# Side-chain swaps in an antibody against a bacterial peptidase domain

The surface covered by this antibody Fv is a patch of strands and loops on the Peptidase S24/S26A/S26B/S26C domain-containing protein from a Chitinophagaceae bacterium. It offers a mixture of nonpolar side chains, charged groups and exposed backbone. All structures and binding outcomes described here come from computation, not measurement.

Target sequence: MLINLAFKMPAMNQISEIAHTVNRELATGNSSTRLLKMNGSSMVADGIKDGDILIVEENFKEVNGKIILARLEGMLLVRRMELQGRRMRLLSGGNYFAPLEVDPYADFKILGIVQFVMHPL

Starting antibody: VH: EVQLVQSGAEVKKPGESLRISCKGSGYSFTDDTISWVRQMPGKGLEWMGRIRLQPSFINYSPSFQGHVTLSADKSISTAYLQWSSLKASDTAIYYCARMRITRRSAKFSWGQGTLVTVSS VL: DIQMTQSPSSLSASVGDRVTITCRASQSVNNRLNWYQQKPGKAPKLLIYADSNLASGVPSRFSGRLSGTDFTLTISSLQPEDFATYYCQQLDNDADTFGQGTKVEIK

Here is the predicted structure of the unmutated complex.
């Protein structure tokens, strides 16, 4: 699996990140919560491993500093959100990925906040 | 295509407050960035600032910081530009614009403009 | 803020002429420059985005090019409907600065 990261809008976009698996499953009785399978190692330093099950809350307000599920330029990503000064950044915990700077006009949508991680044994 | 419809022309006196609006037809502003642009009579385009609701994120041009306030109401897909105290030099046409740019496409809409006249 | 110096401030040309308008950035830029056309009494219209990409529905006689810190808009064969004022805009994370504009008049 190749994961390539470097986002600058739009002149610098030659590498896109591919999140391989988002398996949608609604929790019984709570339509705002979703279970998804992590595909990739971009968040290992934040305790999320390939194959982990993520519990994502789709009804959210505050996102700064939180681990989010987002779509950026058609790519599904799990990242830590950083709002600092006039900049929006998506942080990965691994050594493989530089911070992604999000252009204010990019096709970017936050889908939810990762609240819990389940590690299959 | 998204259509942006702005509120009507305004005639005001210096020192009065004002809020003008920019409504998106059939779309939510939660994932969009809306810019505001001033054009003084006979002059060029000036960027005033931009607002995004999700995440909550507002950037002002240094020239307008502290003079205007940007806000939005996602429940009615409306962005606002507001002055607490108008000056005669605020006489201008004000545009809102929505823009989404990718490597291979741009989705772009301007509002029709709102004329604001500030005179004693 | 990045300053955008647009030149010329106005020009007159004949139908069929090749017209070039330049915006110069005060610093190195991220190739996020737009060009707009504005006719009197109308909202601006996007012509070129991200330096050189033609917006939907814009005639191919319009083109954009980057050379160093100079961004150029070219109209290869000027048409009567191209009478307008043209603006560049550099998108930046801090500010989205416009050039001063170029008024194109048809002789």

Numbering runs sequentially along each chain, without a standard antibody scheme. Antibody residues are marked VH or VL, and unmarked residues belong to the target. Each trial changes the incumbent, the best design so far, and is compared with it.

## Trial 1: VH Asn59Lys

VH Asn59, in CDR-H2, only grazes Arg86. True or false: with lysine here, the antibody is predicted to bind less tightly than the incumbent.

Prediction: True, far less tightly, so the starting design stays. The variant cannot be placed reliably on the target. One possible reason is repulsion between the new lysine and Arg86.

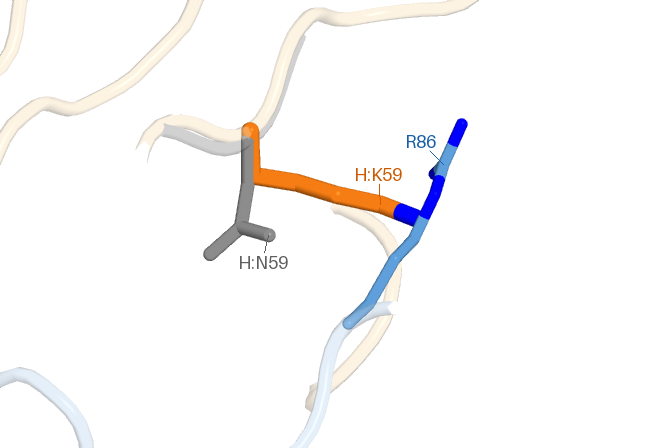
VH Asn59Lys near Arg86, overlaid on the earlier pose, with the old side chain gray, the new one orange and target residues blue. Only one of the repeated predictions is pictured each time, with dashes for its possible hydrogen bonds; some don't hold up in repeat predictions, and the text doesn't count them.

## Trial 2: VH Phe57Asn

The ring of VH Phe57, in CDR-H2, lies against Leu83, Arg86, Arg87 and Met88. Where does the asparagine variant land relative to the incumbent?

Prediction: Far below it, and the swap is dropped. No trustworthy arrangement of the complex emerges. A small polar amide probably cannot replace a broad ring against the nonpolar Leu83 and Met88.

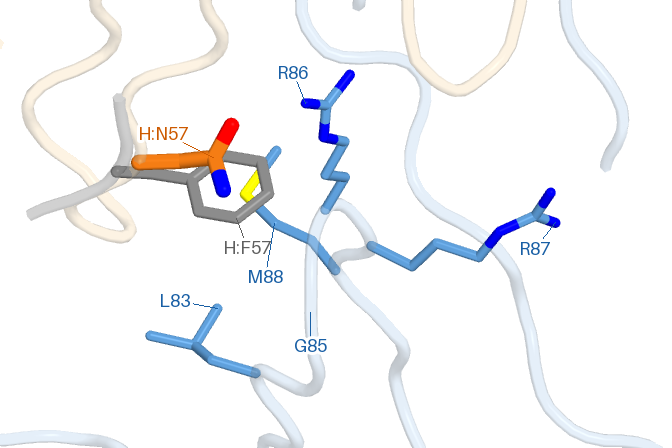
VH Phe57Asn overlaid on the earlier pose, beside Leu83, Arg86, Arg87 and Met88.

## Trial 3: VH Arg50Phe

VH Arg50, in CDR-H2, rests on Pro104 and Tyr105. Does phenylalanine raise, lower or preserve predicted binding?

Prediction: It raises it, and this variant becomes the incumbent. The ring touches both residues and also Arg86. The pose shifts: VH Arg52 gains a hydrogen bond to the Pro104 backbone and VH Gln54 one to the Ile110 backbone. Losses include the VH Asp31 salt bridge to Lys109 and the VL Asn93 hydrogen bond to Glu101. Removing a positive charge near Arg86 may help, as may the new fit.

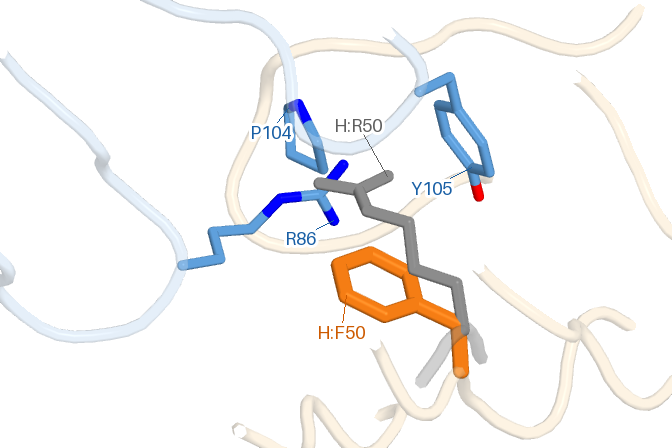
VH Arg50Phe with Arg86, Pro104 and Tyr105.

## Trial 4: VH Ile101Thr

VH Ile101, in CDR-H3, shares a backbone-to-backbone hydrogen bond with Tyr105. True or false: threonine weakens the modelled binding.

Prediction: False; it is roughly equal, and the incumbent stays. Threonine keeps that bond and adds another backbone bond, with Asp107. VH Arg103 reaches Glu73, while VH Pro55 leaves Leu83. A contact made through the main chain plausibly tolerates either side chain.

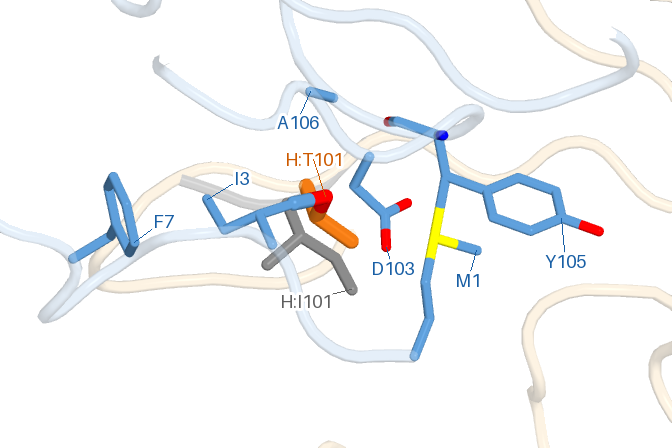
VH Ile101Thr with nearby residues including Asp103, Tyr105 and Ala106.

## Trial 5: VH Pro55Ile

VH Pro55, in CDR-H2, nestles among Leu83, Met88, Phe108 and Ile110. Where does the isoleucine variant stand against the incumbent?

Prediction: Above it, so the swap is carried forward alongside VH Phe50. Isoleucine touches Val63 and Ile110. VH Arg52 now lies against Phe108, VH Phe57 gains contact with Leu83, and VH Asp31 recovers its salt bridge to Lys109. A branched nonpolar side chain suits this patch, and releasing proline's backbone constraint may let its neighbours settle.

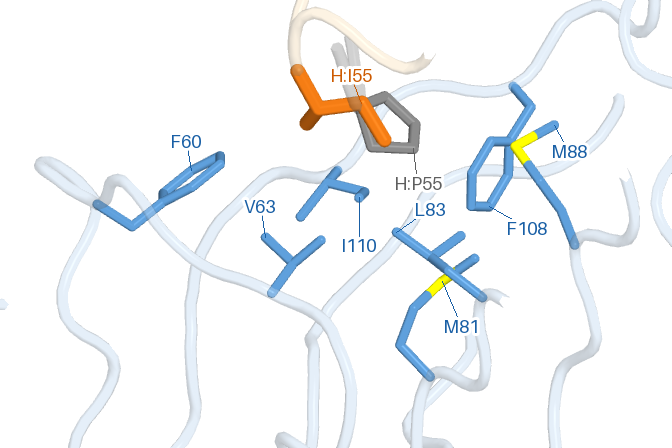
VH Pro55Ile among residues including Val63, Leu83, Met88, Phe108 and Ile110.

## Trial 6: VH Ile101Thr

In the present incumbent, VH Ile101 both leans on Tyr105 and bonds with its backbone. In this setting, does threonine raise, lower or preserve computed binding?

Prediction: It preserves it, and the swap is not kept. Threonine again makes backbone bonds with Tyr105 and Asp107, but gives up the packing against Tyr105. The gain and loss may cancel.

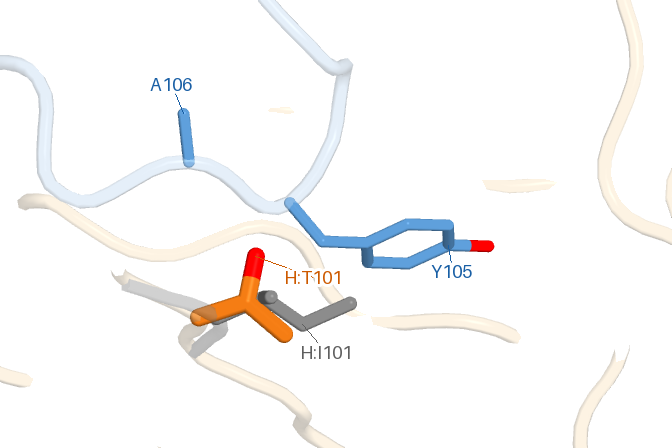
VH Ile101Thr beside Tyr105 and Ala106.

## Trial 7: VH Thr33Asn

VH Thr33, in CDR-H1, hydrogen-bonds to the Pro104 backbone and presses against Tyr105. True or false: the asparagine variant is expected to bind less tightly than the incumbent.

Prediction: True, by a wide margin, and threonine stays. Asparagine keeps the hydrogen bond but loses Tyr105. VH Arg52 also loses Phe108, and VH Ile55 loses Ile110, though contacts with Lys109 and Arg87 appear elsewhere. Threonine's compact, methyl-bearing shape seems to support a fit that the hydrogen bond alone cannot.

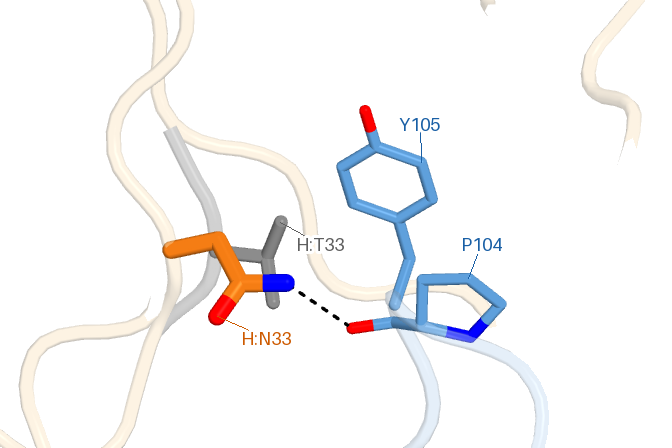
VH Thr33Asn with Pro104 and Tyr105.

## Trial 8: VH Arg52Val + VH Arg100Lys

VH Arg52, in CDR-H2, contacts Met88 and Phe108 and hydrogen-bonds to the backbones of Pro104 and Phe108. VH Arg100, in CDR-H3, forms a salt bridge with Asp107. Where does the double swap land relative to the incumbent?

Prediction: On par, so neither swap is kept. Valine only brushes Met88 and Pro104, lysine touches Asp107 without a salt bridge, and VH Gln54 picks up Lys109. The contacts do not explain why such losses cost so little.

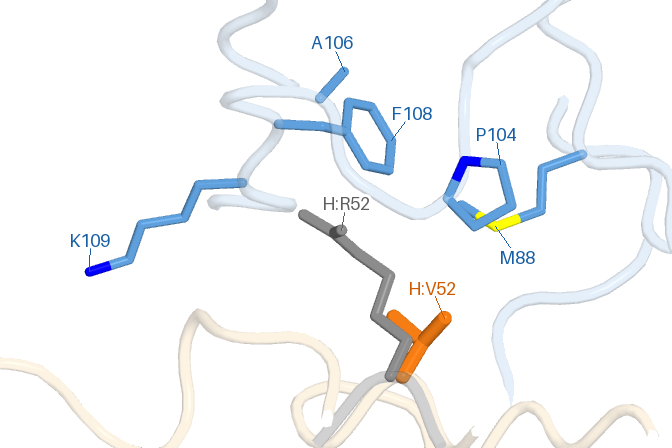
VH Arg52Val with Met88, Pro104, Ala106, Phe108 and Lys109.

## Trial 9: VL Asn93Leu

VL Asn93, in CDR-L3, hydrogen-bonds to Arg86 through its own backbone. Does leucine raise, lower or preserve predicted binding?

Prediction: It preserves it, leaving the incumbent in place. The bond survives, presumably because it does not need the side chain. Leucine adds no contact, and VH Ile101 loses its packing against Tyr105.

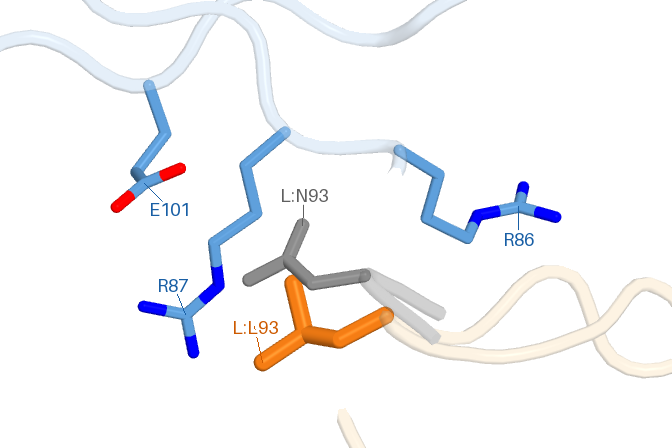
VL Asn93Leu near Arg86, Arg87 and Glu101.

## Trial 10: VH Met99Val + VH Arg100Lys

In CDR-H3, VH Met99 sits against Tyr105 and VH Arg100 pairs with Asp107. True or false: these swaps together loosen the modelled binding.

Prediction: False; it is about the same, and neither is adopted. Valine still touches Tyr105, and this time lysine keeps the salt bridge. Each replacement appears to supply enough of the original chemistry, one nonpolar and the other positive.

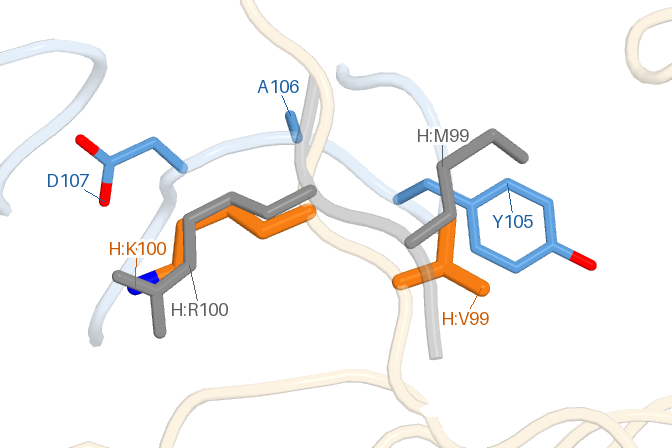
VH Met99Val + VH Arg100Lys with Tyr105, Ala106 and Asp107.

## Trial 11: VH Phe50Arg + VH Gln54Tyr

VH Phe50 now touches Arg86 and Pro104. VH Gln54, also in CDR-H2, rests on Ile110 and hydrogen-bonds to its backbone. Where does this pair of swaps fall relative to the incumbent?

Prediction: Far below it, and both are dropped. Arginine contacts Pro104 and Tyr105, while tyrosine meets Phe60 instead of Ile110. VH Ile55 also loses Ile110. VH Asn59 and VL Asp92 lose bonds to Arg86, although VH Tyr60 gains one and VL Asn93 reaches Arg87 and Glu101. Letting go of Ile110 may be costly, but the two swaps' effects cannot be separated.

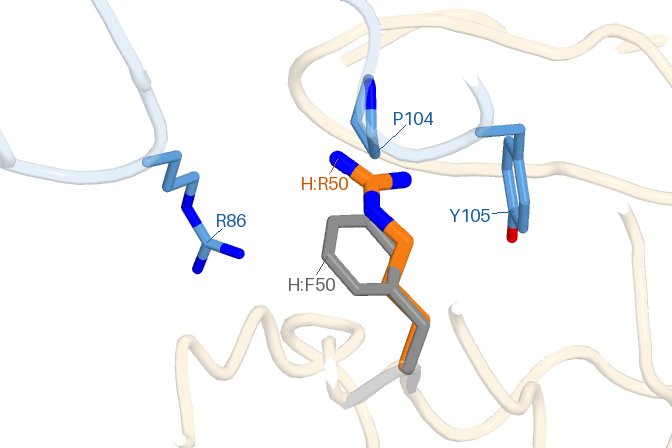
VH Phe50Arg with Arg86, Pro104 and Tyr105, the earlier antibody overlaid on the new pose.

## Trial 12: VH Phe50Arg + VL Asp94Gly

VH Phe50 lies against Arg86 and Pro104, while VL Asp94, in CDR-L3, scarcely reaches Arg86. Do these swaps raise, lower or preserve computed binding?

Prediction: They raise it, and both enter the incumbent. Arginine contacts Pro104 and Tyr105 and hydrogen-bonds to the latter, while glycine only skims Arg86. VL Asp1 gains a salt bridge to Arg86, VL Asn93 bonds to Glu101, and VH Asn59 trades its earlier Arg86 contacts for a bond to that residue's backbone. VH Ile55 loses Ile110. Glycine's flexibility may let the light chain settle in a way that suits VH Arg50, but the glycine swap is not tested alone.

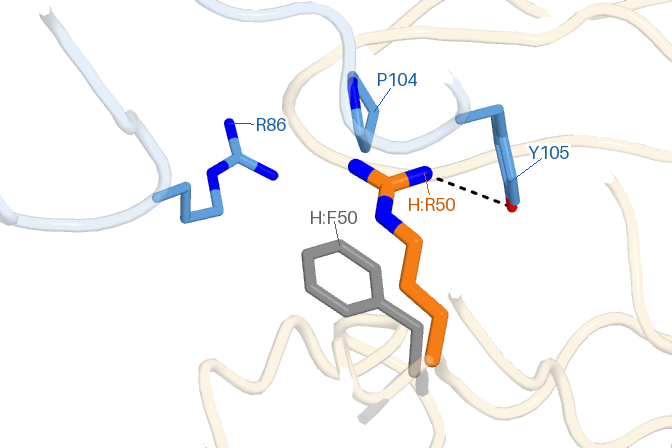
VH Phe50Arg beside Arg86, Pro104 and Tyr105.

## Trial 13: VH Phe57Ala

VH Phe57 covers Leu83, Arg86, Arg87 and Met88. True or false: the alanine variant is predicted to bind less tightly than the incumbent.

Prediction: True, much less tightly, so phenylalanine stays. As with asparagine, no dependable pose is found. A lone methyl group probably leaves most of this surface uncovered.

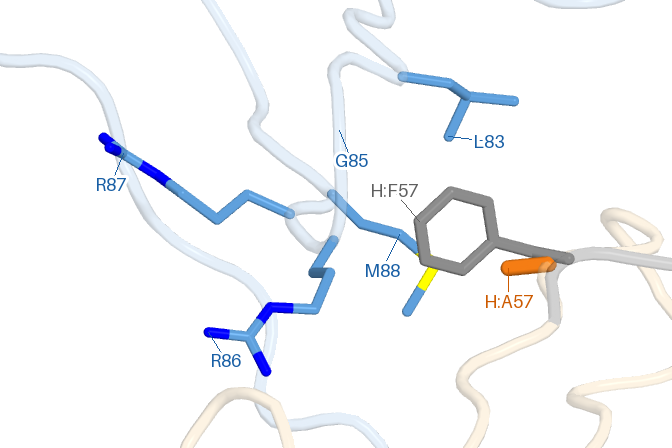
VH Phe57Ala overlaid on the earlier pose, with Leu83, Arg86, Arg87 and Met88.

## Trial 14: VH Arg52Asn + VL Asn93Asp

VH Arg52 touches Met88 and Phe108 and bonds to the backbones of Pro104, Ala106 and Phe108. VL Asn93 touches Pro104 and hydrogen-bonds to Glu101. Where does this variant land relative to the incumbent?

Prediction: Far below it, and neither swap is kept. VH Asn52 retains only a glancing contact with Met88, VL Asp93 puts a negative charge beside Glu101, and VH Arg50 loses its bond to Tyr105. Lost hydrogen bonds and charge repulsion could both contribute.

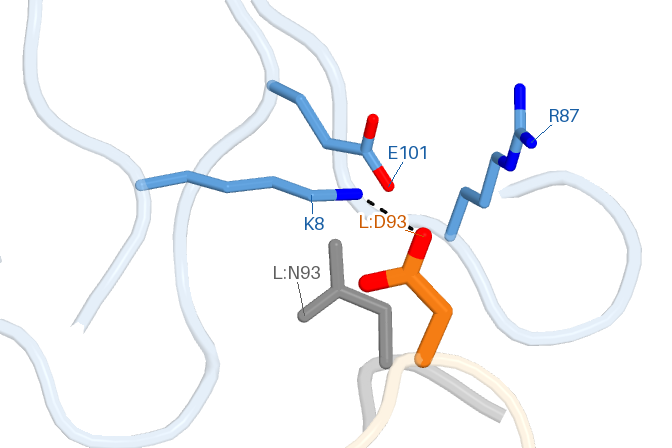
VL Asn93Asp with Lys8, Arg87 and Glu101, the earlier antibody overlaid on the new pose.

## Trial 15: VH Thr102His

VH Thr102, in CDR-H3, rests against Glu73. Does histidine raise, lower or preserve expected binding?

Prediction: It preserves it, and threonine remains. Histidine keeps the contact and adds a hydrogen bond to Glu73. That bond may do little more than replace bonds to water.

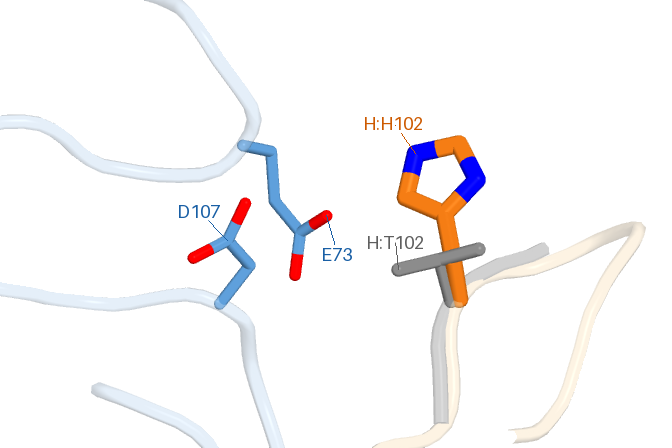
VH Thr102His with Glu73 and Asp107.

## Trial 16: VH Arg52Asn

VH Arg52, which lies along Met88 and Phe108 and bonds to the target backbone, is now swapped alone. True or false: asparagine weakens predicted binding.

Prediction: True, and arginine stays. The shorter side chain hardly reaches Met88 and loses the backbone bonds. That loss is an incomplete explanation, since valine also lacks them in trial 8; asparagine's polarity or the different surrounding design may matter. The larger drop in trial 14 suggests that VL Asn93Asp adds a penalty there.

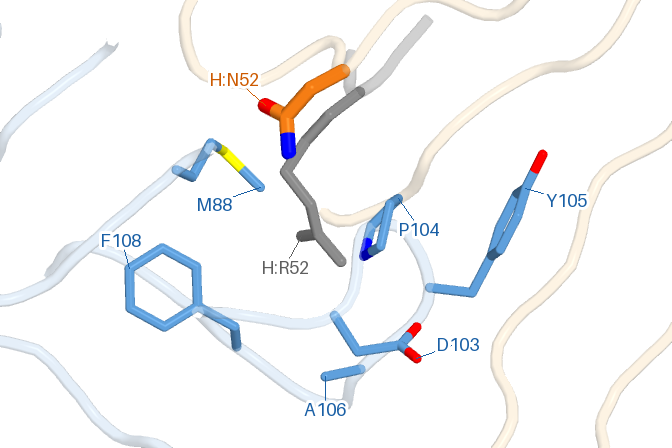
VH Arg52Asn with residues including Met88, Pro104, Ala106 and Phe108.

## Trial 17: VH Phe57Tyr

Tyrosine adds a hydroxyl to the VH Phe57 ring, which contacts Leu83, Arg86, Arg87 and Met88. Where does this variant stand against the incumbent?

Prediction: Below it, so phenylalanine remains. Tyrosine keeps Leu83 and Met88 but exchanges packing against the two arginines for hydrogen bonds to the Gly85 and Arg87 backbones. Among other rearrangements, VH Arg50 loses its bond to Tyr105 and VH Asn59 its bond to the Arg86 backbone. Keeping the ring probably limits the damage, while accommodating the hydroxyl may disturb its neighbours.

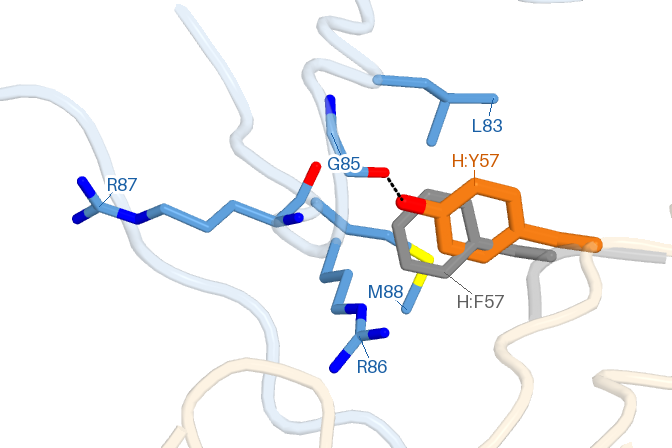
VH Phe57Tyr with Leu83, Gly85, Arg86, Arg87 and Met88.

## The final design: VH Pro55Ile + VL Asp94Gly

The best design is the one from trial 12, predicted to bind far better than the start and with a confidently modelled interface. VH position 50 has returned to arginine, leaving two net swaps.

Final antibody: VH: EVQLVQSGAEVKKPGESLRISCKGSGYSFTDDTISWVRQMPGKGLEWMGRIRLQISFINYSPSFQGHVTLSADKSISTAYLQWSSLKASDTAIYYCARMRITRRSAKFSWGQGTLVTVSS VL: DIQMTQSPSSLSASVGDRVTITCRASQSVNNRLNWYQQKPGKAPKLLIYADSNLASGVPSRFSGRLSGTDFTLTISSLQPEDFATYYCQQLDNGADTFGQGTKVEIK

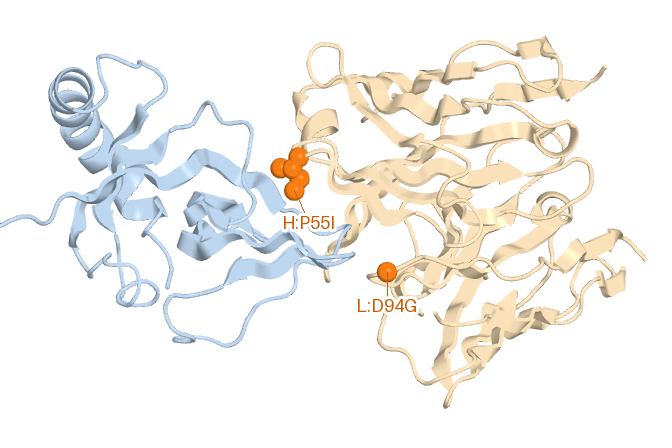
The final complex, with the target pale blue, the antibody pale orange, and VH Pro55Ile and VL Asp94Gly marked by orange spheres.

## What this target wants from a binder

The predictions favor a close fit around Pro104 and Tyr105. VH Thr33, VH Met99 and VL Leu91 pack against the tyrosine, while VH Ser35, VH Arg50 and VL Asp96 hydrogen-bond to it. Threonine is strongly preferred to asparagine at VH 33. The choice at VH 50 depends on context: phenylalanine improves the starting design, while arginine does well together with glycine at VL 94.

On the nonpolar patch around Val63, Leu83 and Met88, they favor isoleucine at VH 55 and phenylalanine at VH 57, where tyrosine costs something and small side chains cost a great deal. Exposed target backbone suits the long hydrogen-bonding side chains of VH Arg52 and VH Gln54, although valine at VH 52 is tolerated in one pairing.

The favored design also matches charges: VH Asp31 with Lys109, VH Arg100 with Asp107, VL Arg32 with Asp103 and VL Asp1 with Arg86. The swaps tried at VH 99 to 102 make little difference. The predictions argue against lysine at VH 59 near Arg86, asparagine at VH 52 and probably aspartate at VL 93 near Glu101, and they give no assurance that an extra hydrogen bond improves a design.